Side-chain chemistry of a minibinder against the AIDA C2 domain

A protein surface that mixes charged groups with exposed nonpolar side chains poses a double problem: a binder must cover the nonpolar parts while compensating the polar groups for the water they lose. The site considered here, on the C2 Aida-type domain of human Axin interactor, dorsalization-associated protein (AIDA), is such a surface, with lysines, carboxylates and aromatic rings spread over strands and loops.

The target sequence is: LPRLPSEPGMTLLTIRIEKIGLKDAGQCIDPYITVSVKDLNGIDLTPVQDTPVASRKEDTYVHFNVDIELQKHVEKLTKGAAIFFEFKHYKPKKRFTSTKCFAFMEMDEIKPGPIVIELYKKPTDFKRKKLQLLTKKPLYLHLHQTLH

The starting minibinder, of 94 residues, is: MELIKGLFGQVHVNIIDKDGNVADEFLYDLKKGEIFGLDEGKAKKMKKIVEKALEDYFKKNPEALNRPRVTAYVPVTIDGKPYTLQLQISRRRQ

This is the structural model for those sequences.
């Protein structure tokens, strides 16, 4: 989605989704990331955004290199809001696409520059109560944040 | 079933066991009332369970009928054992 208009005293966030590290990344079919912004109760604060299907993948990385424009000024996010990243791919045995793992970024992690975020096992927990790490290996979601 | 009749969209369902693990997953089509992603016998059983879960959720949360995306958690019993259904409800506008 396009970047929102600038407002004095307000901050816009662009998140570049660079890549995601997965043990079996090369086996993921038609992988993409769903980006959502949830309040403390798991209710959407902005329209949900999907990346294009990634065209470049390696044994342990899926590369996206796409920008996601946050559809609300940072200052207008409610207390306890978080940005969620759900990695989805086609599952041949099920014959449909669904979440493999997820990551999230809370409001205090909004800072310019690169960040790596731990990956959690599905199901996605928008209230962040019962989180289980996907792996103990150093495999993360790689993002780059730009504030405007 | 009356509250969900006439809705269009897809429900992605995770069957969550008592330990928080996803034991299985499937899709439920709101318009057709059909399950995709389970074998026939399991699908017949789960259709009744998911439809009741959806009705119970929207009865308690009628405002959610106006949201295009809803995530709900509903405790259920399957073959005498406790589970939780995570219902990711995505509605299409018509």
């Amino acid at each position: 989605l396009p970047r929102l208009p600038s407002e004095p005293g307000m901050t816009l966030l662009t998140i570049r989704i660079e890549k995601i590290g997965l043990k079996d990344a090369g086996q993921c079919i038609d992988p993409y990331i769903t980006v959502s912004v949830k309040d403390l109760n798991g209710i959407d604060l902005t329209p949900v955004q999907d990346t294009p299907v990634a065209s470049r993948k390696e044994d342990t990385y899926v590369h996206f290199n796409v920008d996601i424009e946050l559809q609300k000024h940072v200052e207008k996010l409610t207390k306890g809001a978080a940005i969620f990243f759900e990695f989805k791919h086609y599952k041949p045995k099920k014959r449909f696409t669904s979440t493999k793992c997820f990551a999230f970024m809370e409001m205090d992690e909004i800072k310019p520059g690169p960040i790596v975020i731990e990956l959690y096992k599905k199901p996605t927990d928008f209230k962040r109560k019962k989180l289980q790490l996907l792996t103990k290996k150093p495999l993360y979601l790689h993002l780059h944040q730009t504030l405007h | 079933m009356e509250l969900i009749k006439g809705l269009f969209g897809q429900v992605h369902v995770n069957i969550i066991d008592k330990d928080g693990n996803v034991a299985d997953e499937f899709l439920y089509d709101l318009k057709k009332g059909e399950i995709f992603g389970l074998d026939e016998g399991k699908a017949k059983k789960m259709k009744k369970i998911v439809e009741k879960a959806l009705e119970d959720y929207f009865k308690k949360n009628p405002e959610a009928l106006n949201r295009p995306r809803v995530t709900a958690y509903v405790p259920v019993t399957i073959d005498g054992k406790p589970y939780t259904l995570q219902l990711q409800i995505s509605r299409r506008r018509q």

However plausible, the structures and binding effects described here are computed predictions, not measurements. Each design is made from the current lead, initially the starting minibinder, and compared with it.

(1) Q88R replaces a glutamine in binder strand 5 that only grazes target Glu86. When this replacement enters the binder, predicted affinity rises, and the design becomes the current lead. Arg88 forms a salt bridge with target Glu86 and lies against target Phe126. These gains probably outweigh the contacts lost by binder His12, Thr71 and Tyr73.

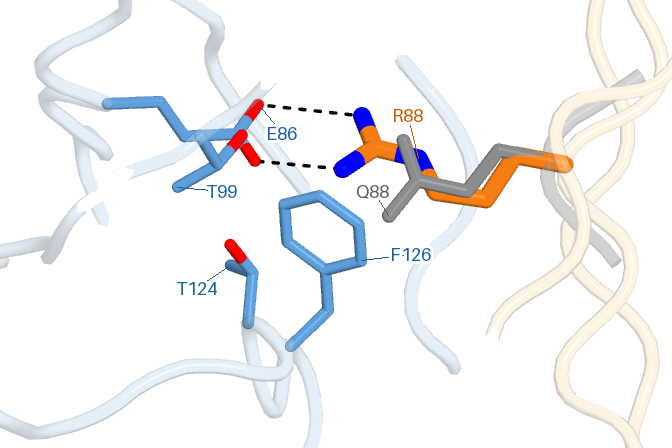
Q88R with target Glu86, Thr99, Thr124 and Phe126; in close-ups the old side chain is gray, the new one orange and target residues blue. Throughout, dashed lines are the polar contacts of just the one model drawn; only those that persist from model to model count as bonds in the text.

(2) V22F alters a binder loop valine that rests on target Lys122 and Pro123. Predicted binding stays about where it was, so valine is retained. Phe22 meets the same two residues, which suggests that the larger ring finds little more to cover. New hydrogen bonds from binder Asp19 and Asn21 bring no evident advantage.

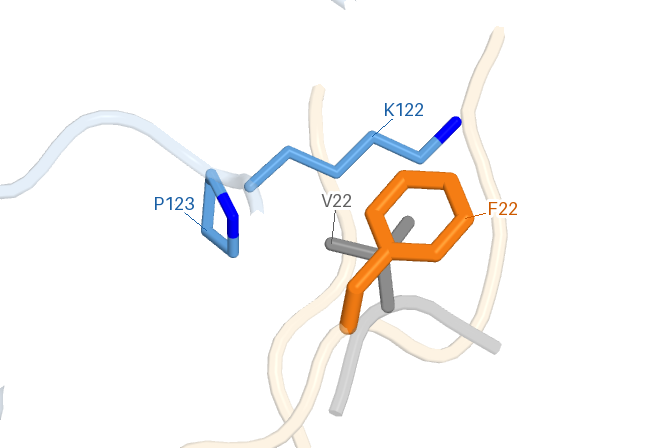
V22F beside target Lys122 and Pro123.

(3) E25H replaces a glutamate in binder strand 2 that forms salt bridges with target Lys91 and Lys122. It also touches target Phe96 and hydrogen-bonds to Ser98 and, through its backbone, Lys94. Against the current lead, the design is predicted to bind worse and is set aside. The binder adopts a different pose, with His25 against target Val116 and Tyr140. A largely neutral histidine presumably cannot hold the two lysines as a carboxylate does.

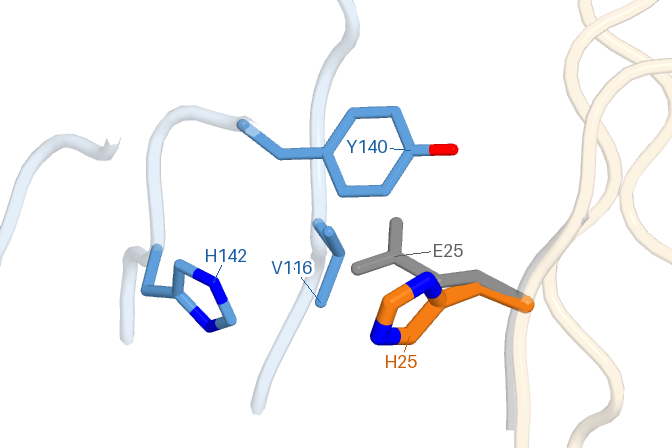
E25H with target Val116, Tyr140 and His142, the old binder superimposed on the new pose.

(4) K31V/F36Y/P68E changes two binder loop residues without steady target contacts and a strand 3 phenylalanine that lies against target Arg95 and Phe96. Predicted affinity for this variant goes up, and all three replacements are carried forward. Tyr36 keeps both partners, Val31 and Glu68 make no steady contact, and binder His12 now meets target Phe96 and Ser98. The contacts do not clearly explain the gain, and no single replacement can be credited.

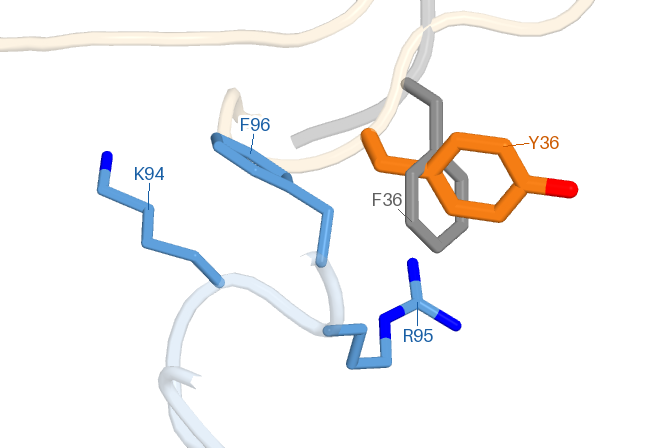
F36Y with target Lys94, Arg95 and Phe96.

(5) I16V shortens an isoleucine in binder strand 1 that touches target Pro123. With this replacement, the complex is expected to be about as stable as before, and isoleucine stays. Val16 scarcely reaches the proline, while the backbone of binder Gly20 gains a hydrogen bond to target Gln132. The lost packing may be minor, or offset by that bond.

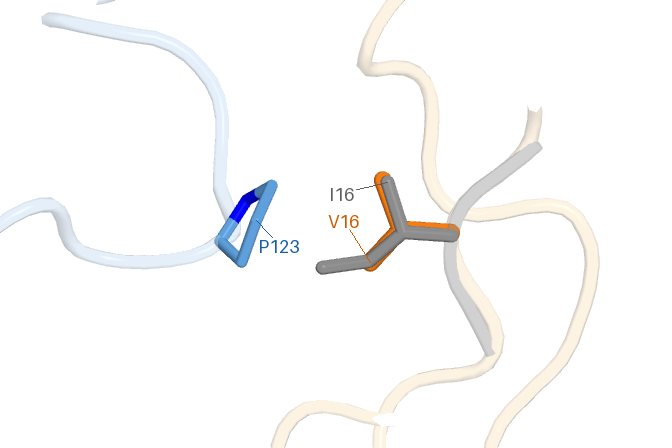
I16V beside target Pro123.

(6) H12I/V22E/Y36L alters binder His12, in strand 1 against target Phe96 and Ser98; Val22, against target Lys122 and Pro123; and Tyr36, against target Arg95 and Phe96. Modelled binding stays roughly level, and none of the replacements is kept. Ile12 preserves its contacts, Glu22 forms a salt bridge with Lys122 while still touching Pro123, and Leu36 retains only Arg95. Binder Arg67 also leaves target Ile43. Gains and losses may cancel, or each may be small.

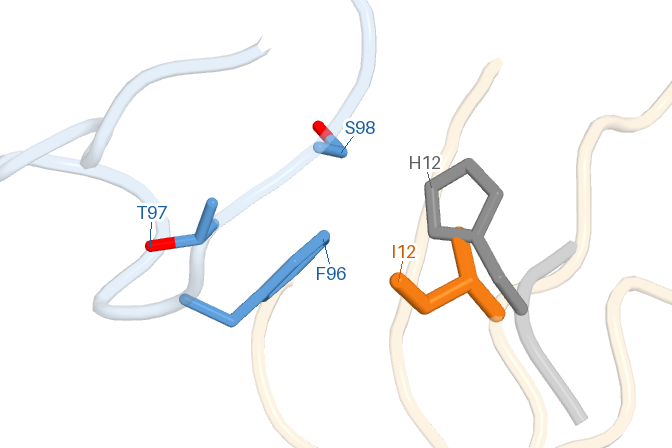
H12I with target Phe96, Thr97 and Ser98.

(7) V22L/F26M/L27R changes the binder valine on target Lys122 and Pro123, together with strand 2 residues Phe26 and Leu27, which respectively graze and rest on target Phe96. When these enter the binder, predicted affinity falls sharply, and the design is discarded. In a different pose, Leu22 meets target Pro114 and Val116, Met26 brushes Tyr140, and Arg27 reaches Leu133 and Lys136. Exchanging a nonpolar partner of Phe96 for a charge near several lysines is a plausible cause, though it is not isolated.

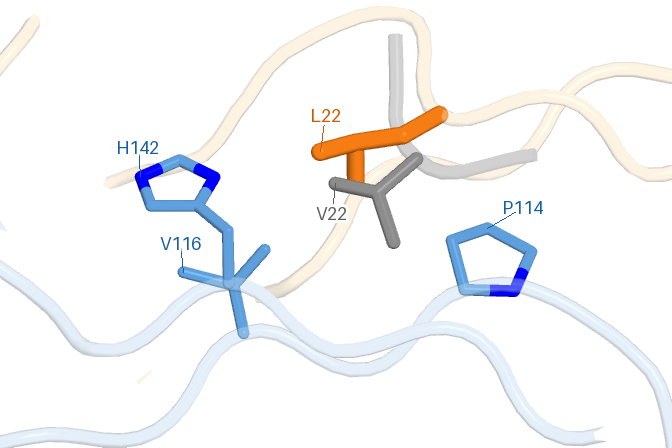
V22L with target Pro114, Val116 and His142, the old binder superimposed on the new pose.

(8) Q86W replaces a glutamine in binder strand 5 that hydrogen-bonds to the backbone of target Thr124. Predicted binding goes down steeply, so glutamine remains. Trp86 still bonds to that backbone and also touches target Pro123, so its own contacts do not explain the loss. Its bulk may disturb the wider fit, since binder His12 shifts its contacts and binder Arg69 approaches the like-charged target Lys38.

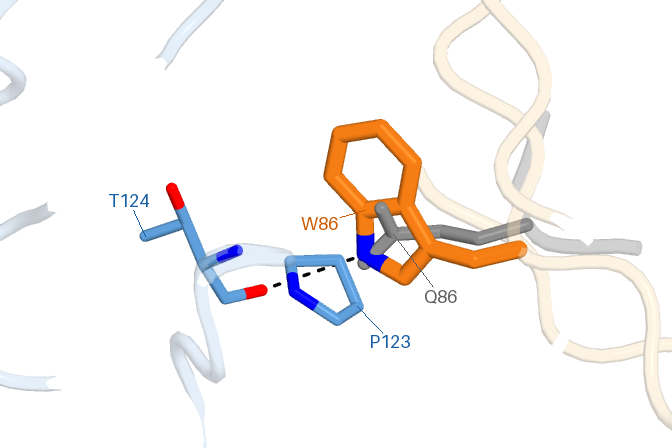
Q86W with target Pro123 and Thr124.

(9) H12I, now alone, replaces the binder histidine lying on target Phe96 and Ser98. The design is computed to be about equivalent to the current lead, which stands. Ile12 touches only Phe96; binder Thr71 and Tyr73 regain contacts as Asn14 and Tyr36 lose some. The imidazole therefore seems dispensable here.

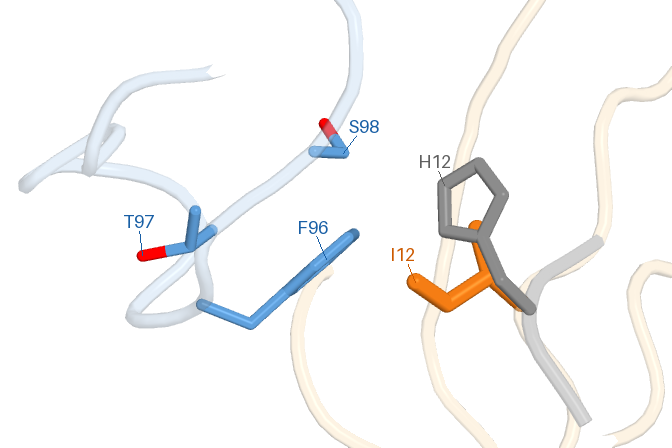
H12I beside target Phe96, Thr97 and Ser98.

(10) R67W replaces a binder loop arginine that leans on target Ile43. Predicted affinity for the variant goes up slightly, making it the current lead. Trp67 covers the same isoleucine, and an indole is probably a better partner for that hydrocarbon than a flexible, charged chain. In this model, binder Arg69 sits close to another positive residue, target Lys88.

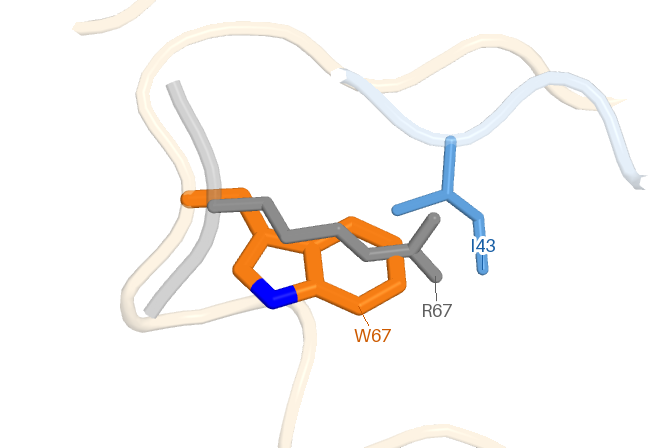
R67W beside target Ile43.

(11) F26I/Y36D/Q86D alters binder Phe26, which grazes target Phe96; Tyr36, now resting on target Arg95; and Gln86, bonded to the backbone of target Thr124. With these replacements, the complex is expected to be less stable, and none is kept. Ile26 still only grazes Phe96, Asp36 trades Arg95 for Phe96, and Asp86 touches target Pro123 without the hydrogen bond. Binder Arg88 gains contact with Thr124 but loses its salt bridge to target Glu86. Any of these losses could contribute.

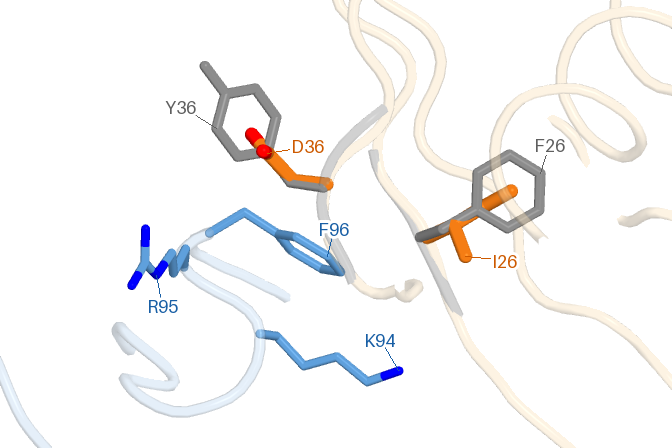
Y36D and F26I with target Lys94, Arg95 and Phe96.

(12) V22Y/G37Q/R69W changes binder Val22, on target Lys122 and Pro123; loop residue Gly37, whose backbone bonds to target Lys94; and Arg69 in strand 4, on target Val48 and near Lys88. Modelled binding drops greatly, leaving the current lead in place. Tyr22 keeps only Lys122, Gln37 bonds to the Lys94 backbone and touches target Phe96, and Trp69 covers target Thr34 and Val48. Binder Tyr36 loses target Arg95, and binder Arg88 nears target Lys88. The combined bulk may strain the fit, but the individual effects cannot be separated.

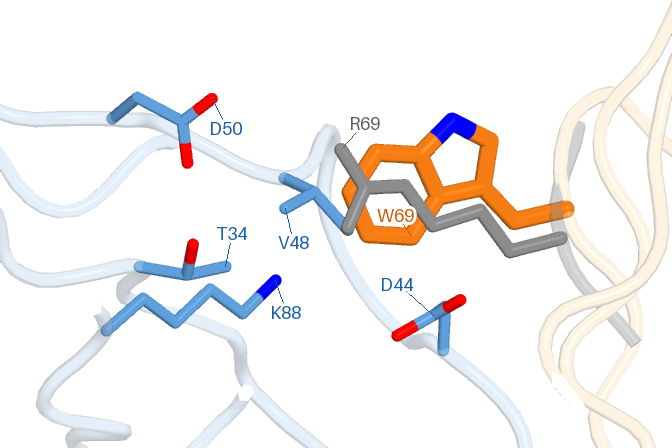
R69W with target Thr34, Asp44, Val48, Asp50 and Lys88.

(13) R69N replaces only the binder arginine that touches target Val48 near Lys88. When asparagine takes its place, predicted affinity rises, and this design becomes the current lead. Asn69 gives up Val48 and hydrogen-bonds to target Asp44. The short, neutral amide probably helps both by supplying that bond and by removing repulsion from the lysine.

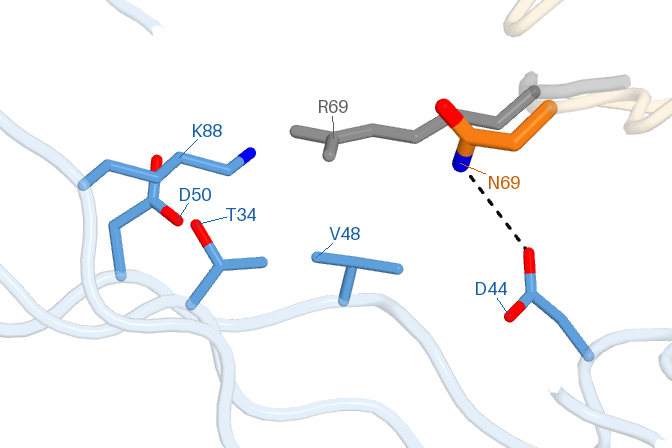
R69N with target Thr34, Asp44, Val48, Asp50 and Lys88.

(14) V22E/E25R/Y36E alters binder Val22, on target Lys122 and Pro123; Glu25, bridging target Lys91 and Lys122; and Tyr36, on target Arg95. Predicted binding goes down severely, and the design is dropped. The binder cannot be placed reliably, so no new contacts can be assigned. Reversing the charge between two lysines is a likely cause, consistent with E25H, although the other replacements may contribute.

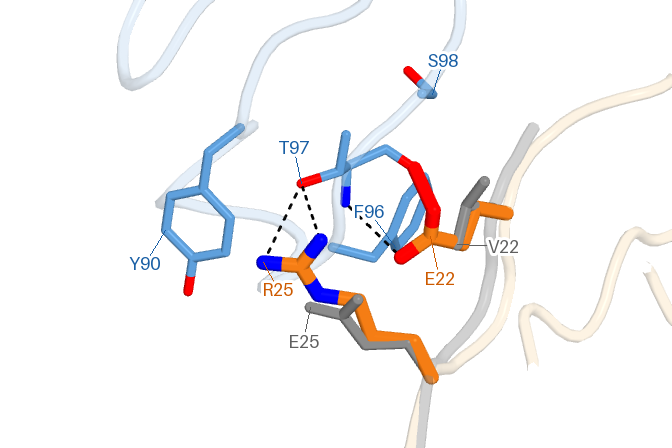
E25R and V22E with target Tyr90, Phe96, Thr97 and Ser98, the old binder superimposed on the new pose.

(15) R88Q restores the original glutamine where the binder's arginine pairs with target Glu86 and lies on Phe126. Relative to the current lead, predicted binding is worse, so arginine is retained. Gln88 only skims target Glu86, Thr124 and Phe126. The bond between the backbones of binder Gly37 and target Lys94 disappears, as does that from binder Asn69 to target Asp44. This reversal supports the inference that arginine's reach and charge matter here.

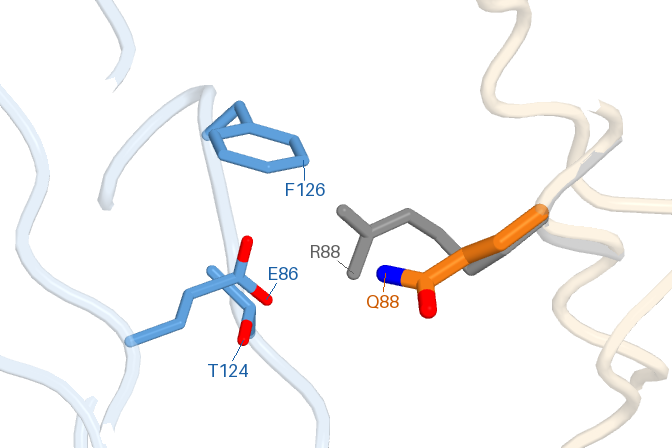
R88Q with target Glu86, Thr124 and Phe126.

The best design overall is design 13, which carries K31V/F36Y/R67W/P68E/R69N/Q88R. It is predicted to bind far better than the starting minibinder, and its interface is modelled with confidence.

Its sequence is: MELIKGLFGQVHVNIIDKDGNVADEFLYDLVKGEIYGLDEGKAKKMKKIVEKALEDYFKKNPEALNWENVTAYVPVTIDGKPYTLQLRISRRRQ

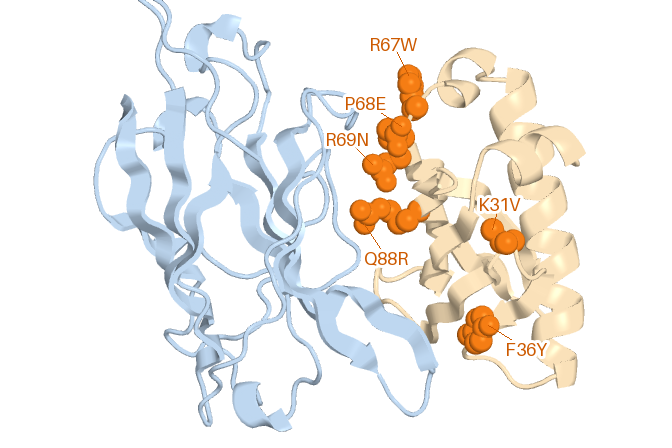
The final complex, with the target pale blue, the binder pale orange and side chains that differ from the start as orange spheres.

The predictions favor a binder that matches the target's charges locally: glutamate at position 25 between target Lys91 and Lys122, arginine at 88 against target Glu86 and Phe126, and a small neutral amide at 69 beside target Asp44. Binder Asp24 adds a salt bridge to target Lys94, although its contribution is untested. Glutamine at binder position 86 and glycine at 37 supply hydrogen bonds to the target backbone.

Around these polar contacts, the models favor nonpolar packing, with leucine at binder position 27 on target Phe96, an aromatic ring at 36 on target Arg95 and, by a slight margin, tryptophan at 67 on target Ile43. Binder positions 12, 16 and 22 tolerate the single nonpolar replacements tried, without gain. The predictions argue against removing the charge at 25 or 88 and against tryptophan at 86. Less certainly, because the evidence comes from combined replacements, they also disfavor arginine at 27, acidic residues at 36 and 86, and added bulk at 37 and 69.